# Mutating a nanobody against a Limnospira reverse transcriptase

An arginine projected from the helical surface of the target, and the starting nanobody met it with both a tryptophan and an aspartate. Around it lay a hydrophobic patch bordered by lysines. The target was a reverse transcriptase from Limnospira, possibly just one domain of it.

Target sequence: MKGCKAHTEVIKGVIKQHKTAPQSALISKLNPSIKGWSNYYSGVVSSETFNKLDNIVWLMLRAWTVSRCRKVNYEKLGNYFQQGTVKLSNGKERHESWLFKTKDGFQLWKHN

Starting nanobody: EVQLVESGGGLVQAGGSLRLSCVASGISLENGLLAWYRQPPGNERDWVATIYEDDEDYADSVKGRFTVSRDNAKNTLYLQMNSLEPEDTATYYCWDPDNDIWGQGTLVTVSS

In silico complex, binder last:
């Protein structure tokens, strides 16, 4: 748990520091942290733990997005979040209920 | 010891209101990321609302009816639930992702 807590604190700090930044800037800063942590711990962290981390990230990114849209216009969430299919390392595809990506396809890495 | 304890659940008629509380001990809820989830009978746990610093976010099914808030002096997270519907019947949980702690839950039953 200590490694997970330290990792989520880093992510929280990045989001807080990018409160007014474009989505692409936030993704650019977060991706190295998520990729590096996920790769380093892939042999020892369960899929359930990666899903918990992705859920925490989702909660924080929704809050970031709503704050930008001035909390009253949830119709703009589709500019930041989409559903979609991702390829797994085994070549199979998986449907994701949420992806955080720009209109031109620059996408946040997910832990799982 | 770190604990979250929910209270305020009960039986209420459709159209009624309840206010749930989640009191923390051993940790501070100030400015943290905190969430309410609910688990309807026989179903999985669903996200309800998030508070992060000054920002609030809500599931579409409760938007406009529920309000999340925090009282830093009382170290308490609240969920004000108005215009309750039978579909709101569930066990309600508070979650502190930073410490990976859930409360025990408080049952809300909305009769038609």
């Amino acid at each position: 748990m200590k490694g997970c807590k330290a990792h989520t604190e880093v992510i929280k700090g990045v989001i807080k520091q990018h409160k007014t930044a474009p989505q692409s800037a936030l993704i650019s800063k977060l991706n190295p942290s998520i990729k590096g942590w996920s790769n380093y711990y892939s042999g020892v962290v369960s899929s359930e733990t990666f899903n918990k981390l992705d859920n925490i990230v989702w909660l924080m990114l929704r809050a970031w997005t709503v704050s930008r849209c001035r909390k009253v216009n949830y119709e703009k969430l589709g500019n930041y979040f989409q559903q979609g299919t991702v390829k797994l390392s085994n070549g199979k595809e998986r449907h994701e209920s949420w992806l955080f990506k720009t209109k031109d396809g620059f996408q946040l890495w997910k832990h799982n | 010891e770190v604990q979250l304890v929910e209270s305020g659940g009960g039986l209420v008629q459709a159209g009624g209101s309840l206010r749930l509380s989640c009191v923390a001990s051993g940790i501070s809820l100030e400015n943290g990321l905190l969430a309410w989830y609910r688990q309807p009978p026989g179903n999985e746990r669903d996200w309800v609302a998030t508070i992060y610093e000054d920002d609030e976010d809500y599931a579409d099914s409760v938007k406009g009816r529920f309000t999340v808030s925090r009282d830093n002096a009382k170290n308490t997270l609240y969920l004000q639930m108005n215009s309750l519907e039978p579909e709101d019947t569930a066990t309600y949980y508070c979650w502190d992702p930073d410490n990976d702690i859930w409360g025990q839950g408080t049952l809300v039953t909305v009769s038609s």

All structures and binding outcomes here were computed predictions, not measurements. Residues were numbered sequentially along each chain, without an antibody scheme. Each round mutated the running best and was compared with it, and mutations were carried forward only where stated.

## Round 1: aspartate 57 to glutamine, tyrosine 58 to leucine

A large loss was predicted. In the binder's CDR2 loop, Asp57 had formed a salt bridge with target Arg62, which Tyr58 only grazed. The variant could not be placed reliably. Losing the charge was a plausible cause, though the paired mutations shared the blame.

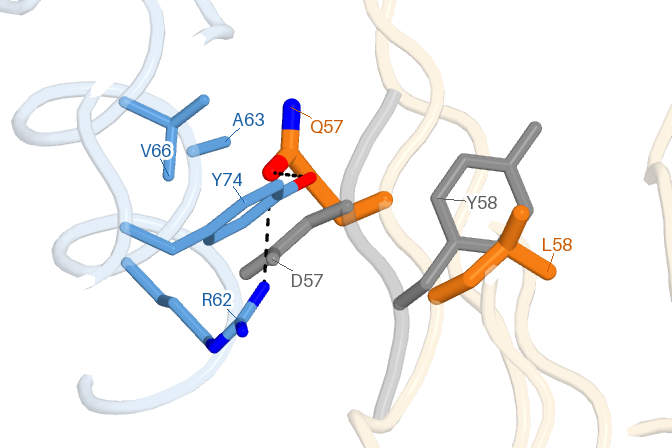
Aspartate 57 to glutamine and tyrosine 58 to leucine near Arg62, Ala63 and Val66, with old side chains gray, new ones orange and target residues blue. Dashes in these pictures mark polar contacts in a single prediction; the discussion ignores those that don't recur across predictions.

## Round 2: glutamate 56 to tyrosine

This mutation was predicted to strengthen binding and entered the running best. Glu56, in CDR2, had only brushed target Val66. The tyrosine lay against target Arg70 and made a backbone hydrogen bond to it. Aromatic rings suit arginine's flat, charged end, which may explain the gain.

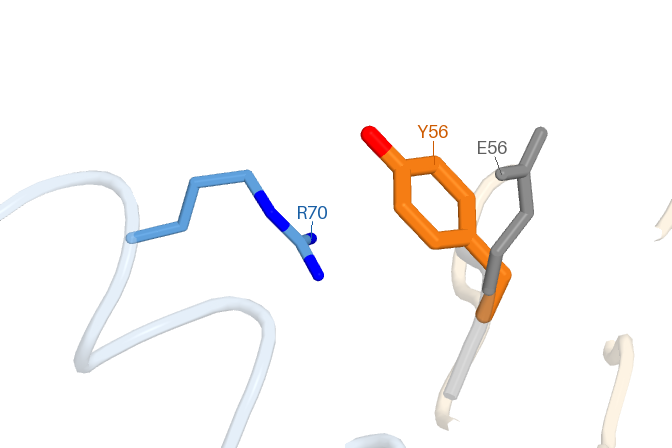
Glutamate 56 to tyrosine beside target Arg70.

## Round 3: tyrosine 52 to proline, aspartate 57 to alanine

The pair scored far below the running best, with no dependable pose. Tyr52 of CDR2 had rested on target Lys12, and Asp57 on target Arg62 and Val66. Alanine could not form the salt bridge, and proline may have distorted the loop.

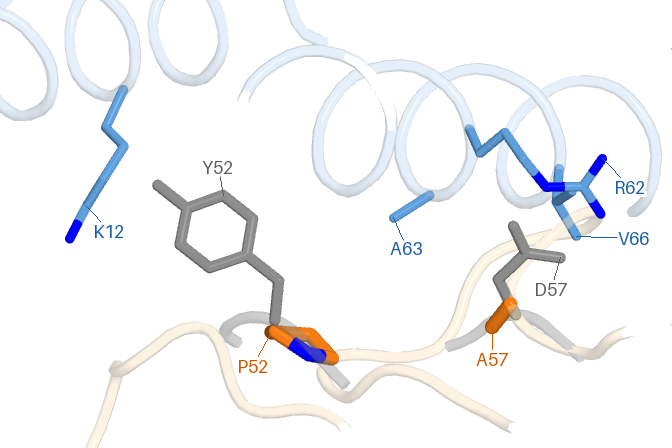
Tyrosine 52 to proline and aspartate 57 to alanine, overlaid on the earlier pose near target Lys12, Arg62 and Val66.

## Round 4: aspartate 98 to asparagine

Binding was predicted to weaken. Asp98, in CDR3, had paired with target Lys12 while sitting near the like charge of target Glu9. Asparagine only skimmed the target's Lys5, Thr8 and Glu9. The salt bridge apparently outweighed the repulsion.

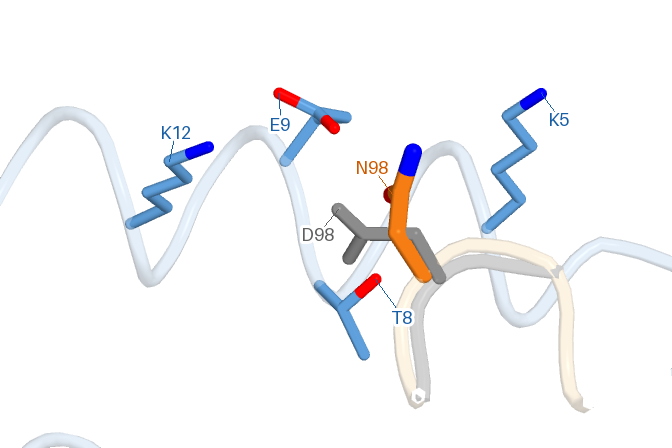
Aspartate 98 to asparagine among target Lys5, Thr8, Glu9 and Lys12.

## Round 5: glutamate 53 to proline, aspartate 100 to glycine

These mutations were expected to reduce affinity sharply. Glu53 in CDR2 had formed a salt bridge with target Lys16, as had Asp100 in CDR3 with target Lys52. No convincing pose emerged, perhaps because both ends of the interface lost an anchor.

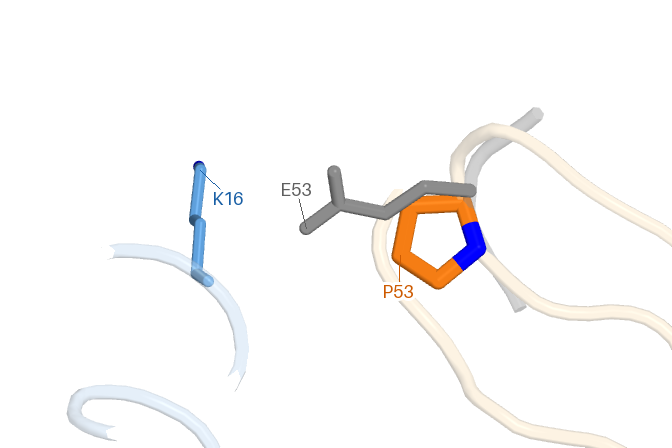
Glutamate 53 to proline, overlaid on the earlier pose beside target Lys16.

## Round 6: leucine 33 to tyrosine, aspartate 57 to glutamine

This variant was far inferior by the score, and its placement was uncertain. Leu33 of CDR1 had nestled against target Met60, where tyrosine might have been too bulky. However, Asp57's charge, which paired with target Arg62, was also removed.

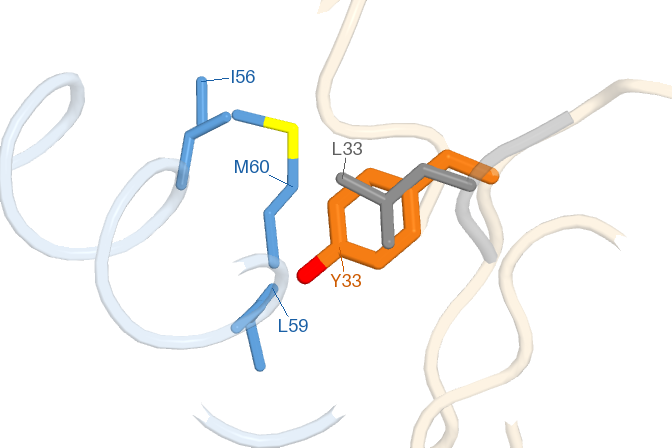
Leucine 33 to tyrosine, overlaid on the earlier pose near target Ile56, Leu59 and Met60.

## Round 7: aspartate 57 to asparagine

The result was a predicted loss. Asparagine still touched target Arg62 and Val66, but a hydrogen bond to Arg62 replaced the salt bridge. New bridges, from binder Asp55 to target Lys19 and binder Asp60 to Arg62, did not compensate. Because the shape changed little, this comparison suggested that the charge at position 57 mattered.

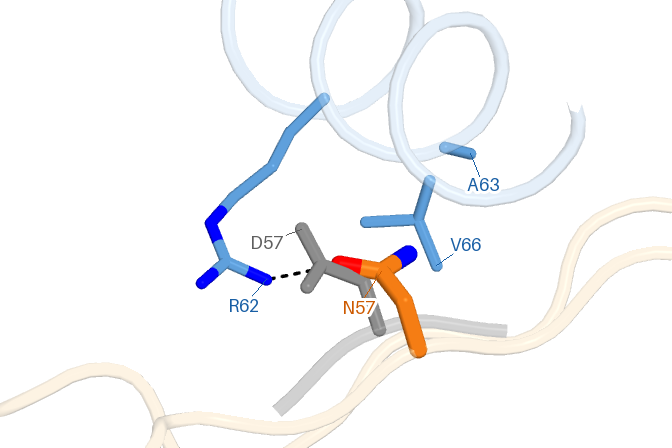
Aspartate 57 to asparagine beside target Arg62, Ala63 and Val66.

## Round 8: serine 28 to threonine, tyrosine 52 to phenylalanine

The pair was expected to enhance affinity, and both mutations were carried forward. Position 28 in CDR1 made no lasting contact either way. Where Tyr52 had touched target Lys12, phenylalanine also reached target Ile15, Lys16 and Met60. Shedding the hydroxyl may have let the ring settle among these hydrophobic groups and lysine stems, although neither mutation was tested alone.

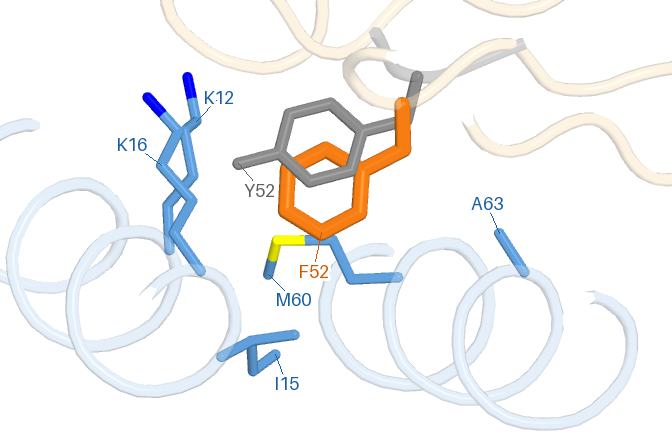
Tyrosine 52 to phenylalanine among target Lys12, Ile15, Lys16 and Met60.

## Round 9: leucine 33 to histidine, tryptophan 95 to tyrosine

Predicted binding weakened greatly, and no reliable pose was found. Binder Leu33 had covered target Met60, while Trp95 of CDR3 covered target Leu59. A polar histidine and a smaller aromatic probably suited this greasy patch poorly, but their effects could not be separated.

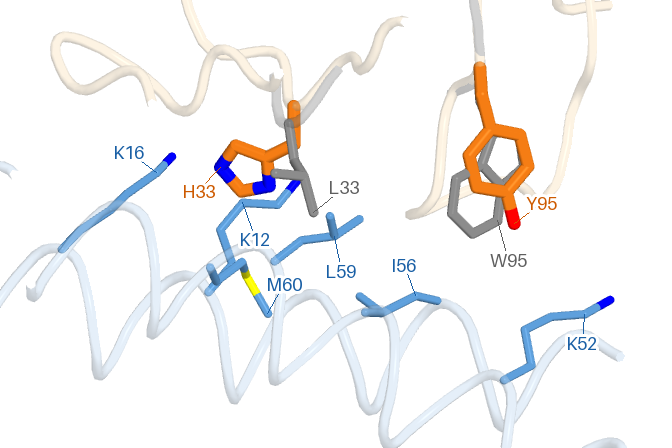
Leucine 33 to histidine and tryptophan 95 to tyrosine, overlaid on the earlier pose near target Ile56, Leu59 and Met60.

## Round 10: tyrosine 58 to histidine, asparagine 99 to threonine

This design scored above the running best and replaced it. Histidine kept the backbone hydrogen bond that Tyr58 had by then made to target Arg62, while Thr99 in CDR3 gave up a hydrogen bond to target Lys5. Those contacts did not explain the gain. It may have been indirect: binder Tyr56 regained packing against target Arg70, lost in round 8, and framework Asp60 paired with Arg62.

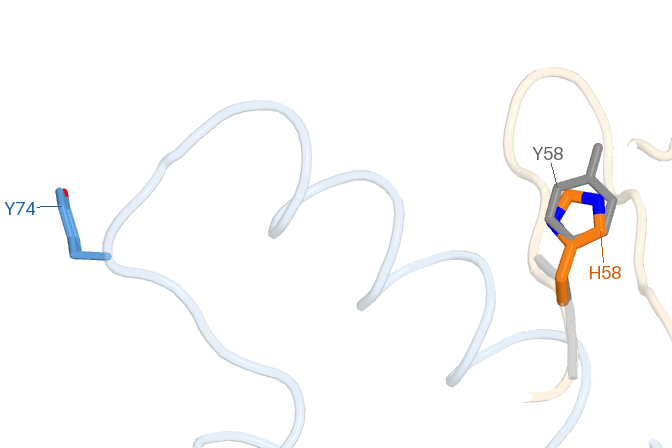
Tyrosine 58 to histidine, shown with target Tyr74.

## Round 11: aspartate 98 to proline

The mutation was expected to reduce affinity. Proline leaned on target Thr8 but could not pair with target Lys12. As with asparagine, escaping target Glu9 seemed not to repay the missing salt bridge.

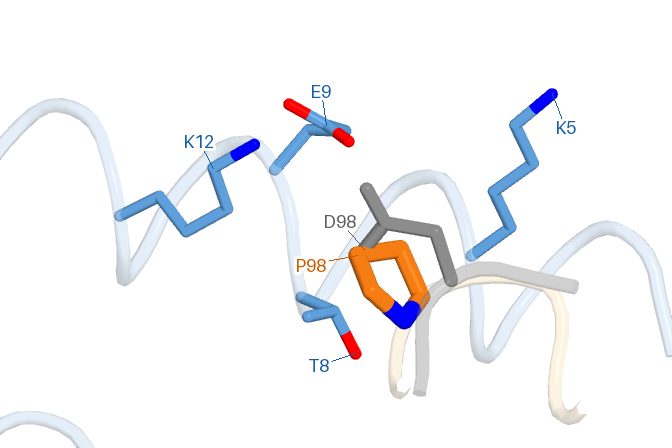
Aspartate 98 to proline near target Thr8, Glu9 and Lys12.

## Round 12: aspartate 55 to alanine

Alanine was inferior by the score. It preserved the contact between this CDR2 position and target Ala63, but lost Asp55's packing and hydrogen bond with target Ser67. A polar group able to reach the serine therefore appeared useful.

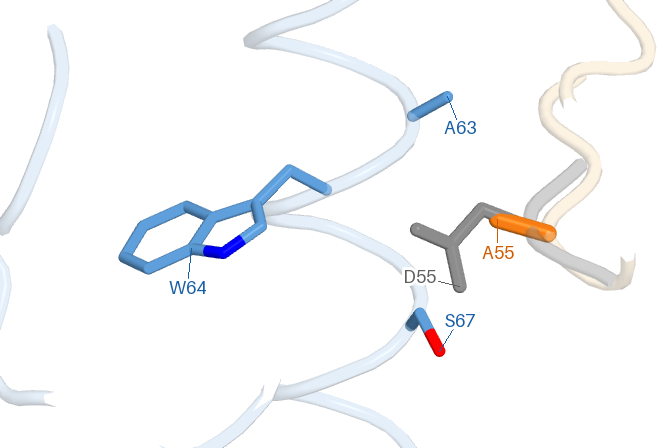
Aspartate 55 to alanine near target Ala63, Trp64 and Ser67.

## Round 13: histidine 58 to glutamate, aspartate 100 to glutamate

Together these were predicted to weaken binding. Glu58 formed a salt bridge with target Arg70 but lost the backbone bond to target Arg62. Glu100 kept the bridge to target Lys52 without the close packing, and binder Glu53 lost its bridge to target Lys19. A new charge pair evidently did not guarantee a gain.

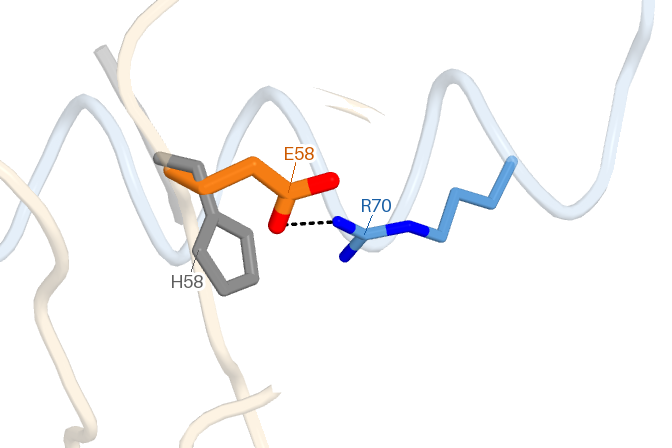
Histidine 58 to glutamate beside target Arg70.

## Round 14: glutamate 53 to aspartate

The score was essentially unchanged, and Glu53 stayed. It had formed salt bridges with target Lys16 and Lys19. The shorter aspartate bridged only Lys19 but still rested on Lys16, which gained a backbone hydrogen bond with binder Asn31, possibly offsetting the difference.

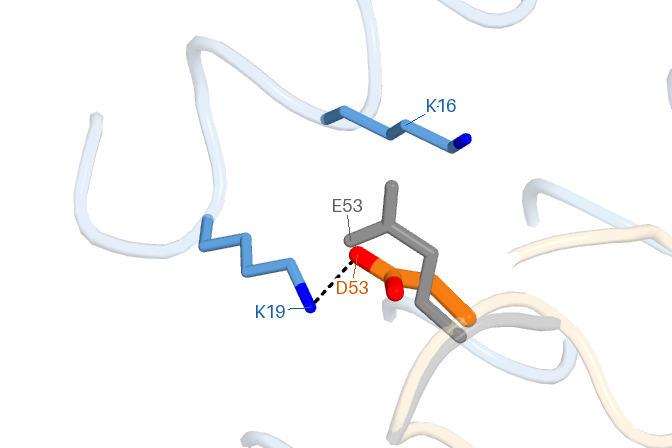
Glutamate 53 to aspartate beside target Lys16 and Lys19.

## Round 15: tyrosine 56 to isoleucine, aspartate 100 to phenylalanine

The variant scored below the running best. Isoleucine retained the backbone bond to target Arg70 without the ring's packing. Phenylalanine lay against target Lys52 and Ile56 but forfeited the salt bridge. Either sacrifice could have been responsible.

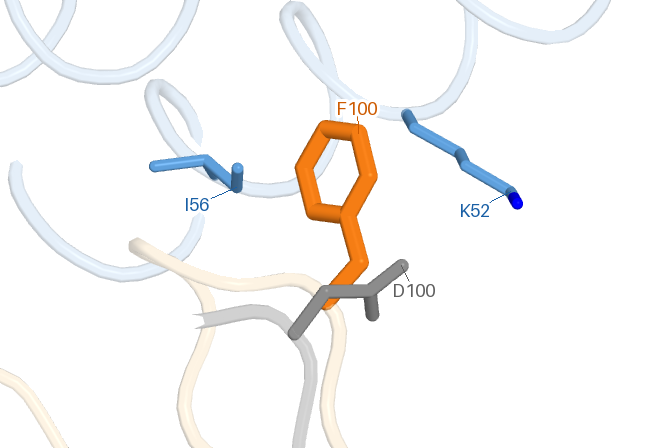
Aspartate 100 to phenylalanine near target Lys52 and Ile56.

## Round 16: phenylalanine 52 to proline, aspartate 57 to phenylalanine

A steep predicted loss followed, with no trustworthy pose. The mutations removed both the ring lodged by target Ile15 and Met60 and the acid paired with target Arg62, probably stripping CDR2 of much of its grip.

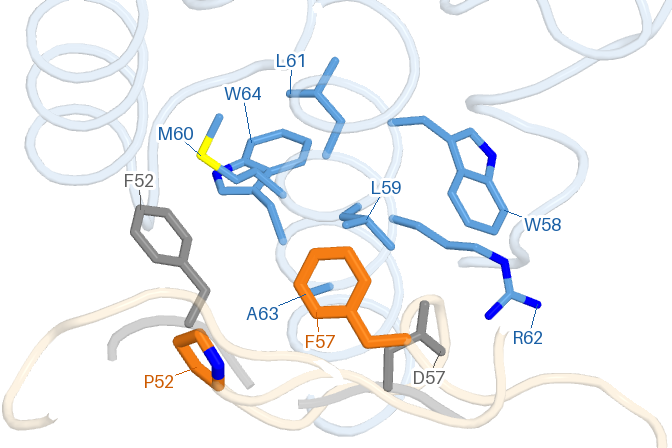
Phenylalanine 52 to proline and aspartate 57 to phenylalanine, overlaid on the earlier pose near target Leu59, Met60, Arg62 and Ala63.

## Round 17: tyrosine 56 to glutamate

Restoring the original residue lowered predicted affinity. The backbone bond to target Arg70 survived, but the packing disappeared and no salt bridge took its place. This suggested that the tyrosine side chain itself contributed.

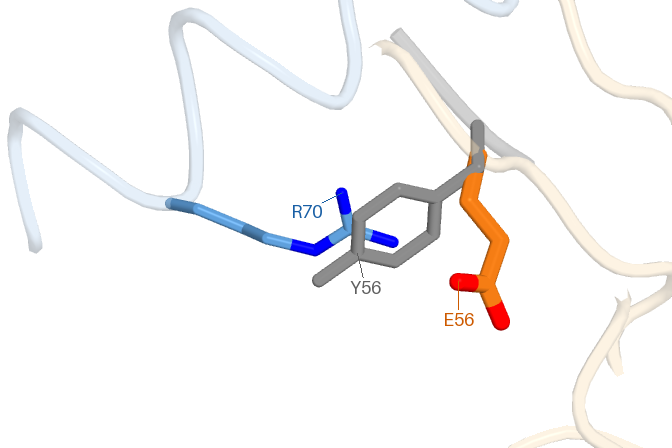
Tyrosine 56 to glutamate beside target Arg70.

## Round 18: aspartate 54 to serine, aspartate 98 to asparagine

This pair fell far below the running best by the score. Asp54 in CDR2 had just grazed target Lys19, and Asp98 had bridged to target Lys12. Neither replacement held a contact. The binder shifted, parting its Phe52 from target Lys16 and its Glu53 from Lys16 and Lys19. Removing two acids may have loosened its hold on this lysine-rich edge.

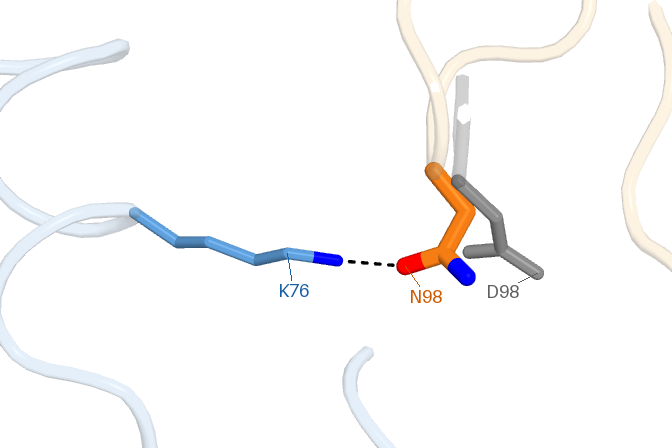
Aspartate 98 to asparagine near target Lys76, with the old binder overlaid on the new pose.

## Round 19: threonine 50 to valine, tyrosine 56 to tryptophan

The two mutations brought a predicted loss. Valine touched target Leu59, as Thr50 of CDR2 had. Tryptophan lost both the packing and the backbone bond with target Arg70, merely brushing target Ala63 and Val66. The larger ring may have fitted poorly, though it was not tested alone.

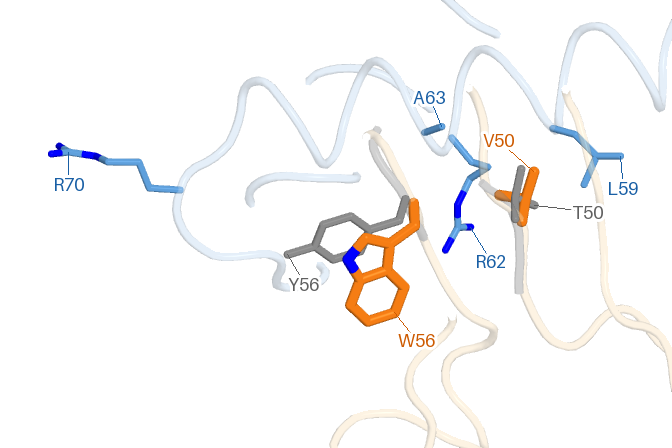
Threonine 50 to valine and tyrosine 56 to tryptophan near target Leu59, Arg62, Ala63 and Arg70.

## What the target wanted from a binder

The best design came from round 10. It scored far above the start and had a confidently predicted interface. It carried serine 28 to threonine, tyrosine 52 to phenylalanine, glutamate 56 to tyrosine, tyrosine 58 to histidine and asparagine 99 to threonine.

Final nanobody: EVQLVESGGGLVQAGGSLRLSCVASGITLENGLLAWYRQPPGNERDWVATIFEDDYDHADSVKGRFTVSRDNAKNTLYLQMNSLEPEDTATYYCWDPDTDIWGQGTLVTVSS

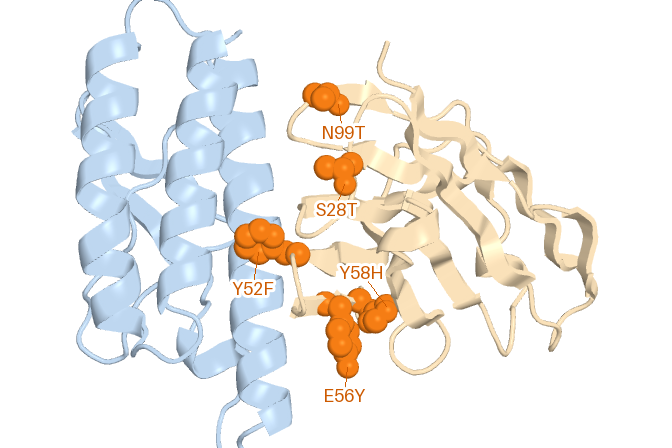
The final complex, with the target pale blue, the binder pale orange and side chains that differed from the start as orange spheres.

The predictions favored a hydrophobic center ringed by acids. The binder's Leu33, Phe52, Trp95, Pro97 and framework Trp47 covered the target's Ile15, Ile56, Trp58, Leu59 and Met60, while framework Tyr37 hydrogen-bonded to target Asn55. Of these binder positions, 37, 47 and 97 were never varied.

At the rim, single mutations supported binder aspartates at 57 for target Arg62, at 98 for Lys12 and at 55 for Ser67, along with tyrosine at 56 for Arg70. Either acid served at binder position 53, by target Lys19. Binder Asp100, facing target Lys52, looked worth keeping, though it was only changed in pairs.

The predictions argued against neutralizing those acids or replacing Tyr56. Less certainly, because the evidence came from paired mutations, they disfavored prolines at binder positions 52 and 53 and polar rings in place of Leu33.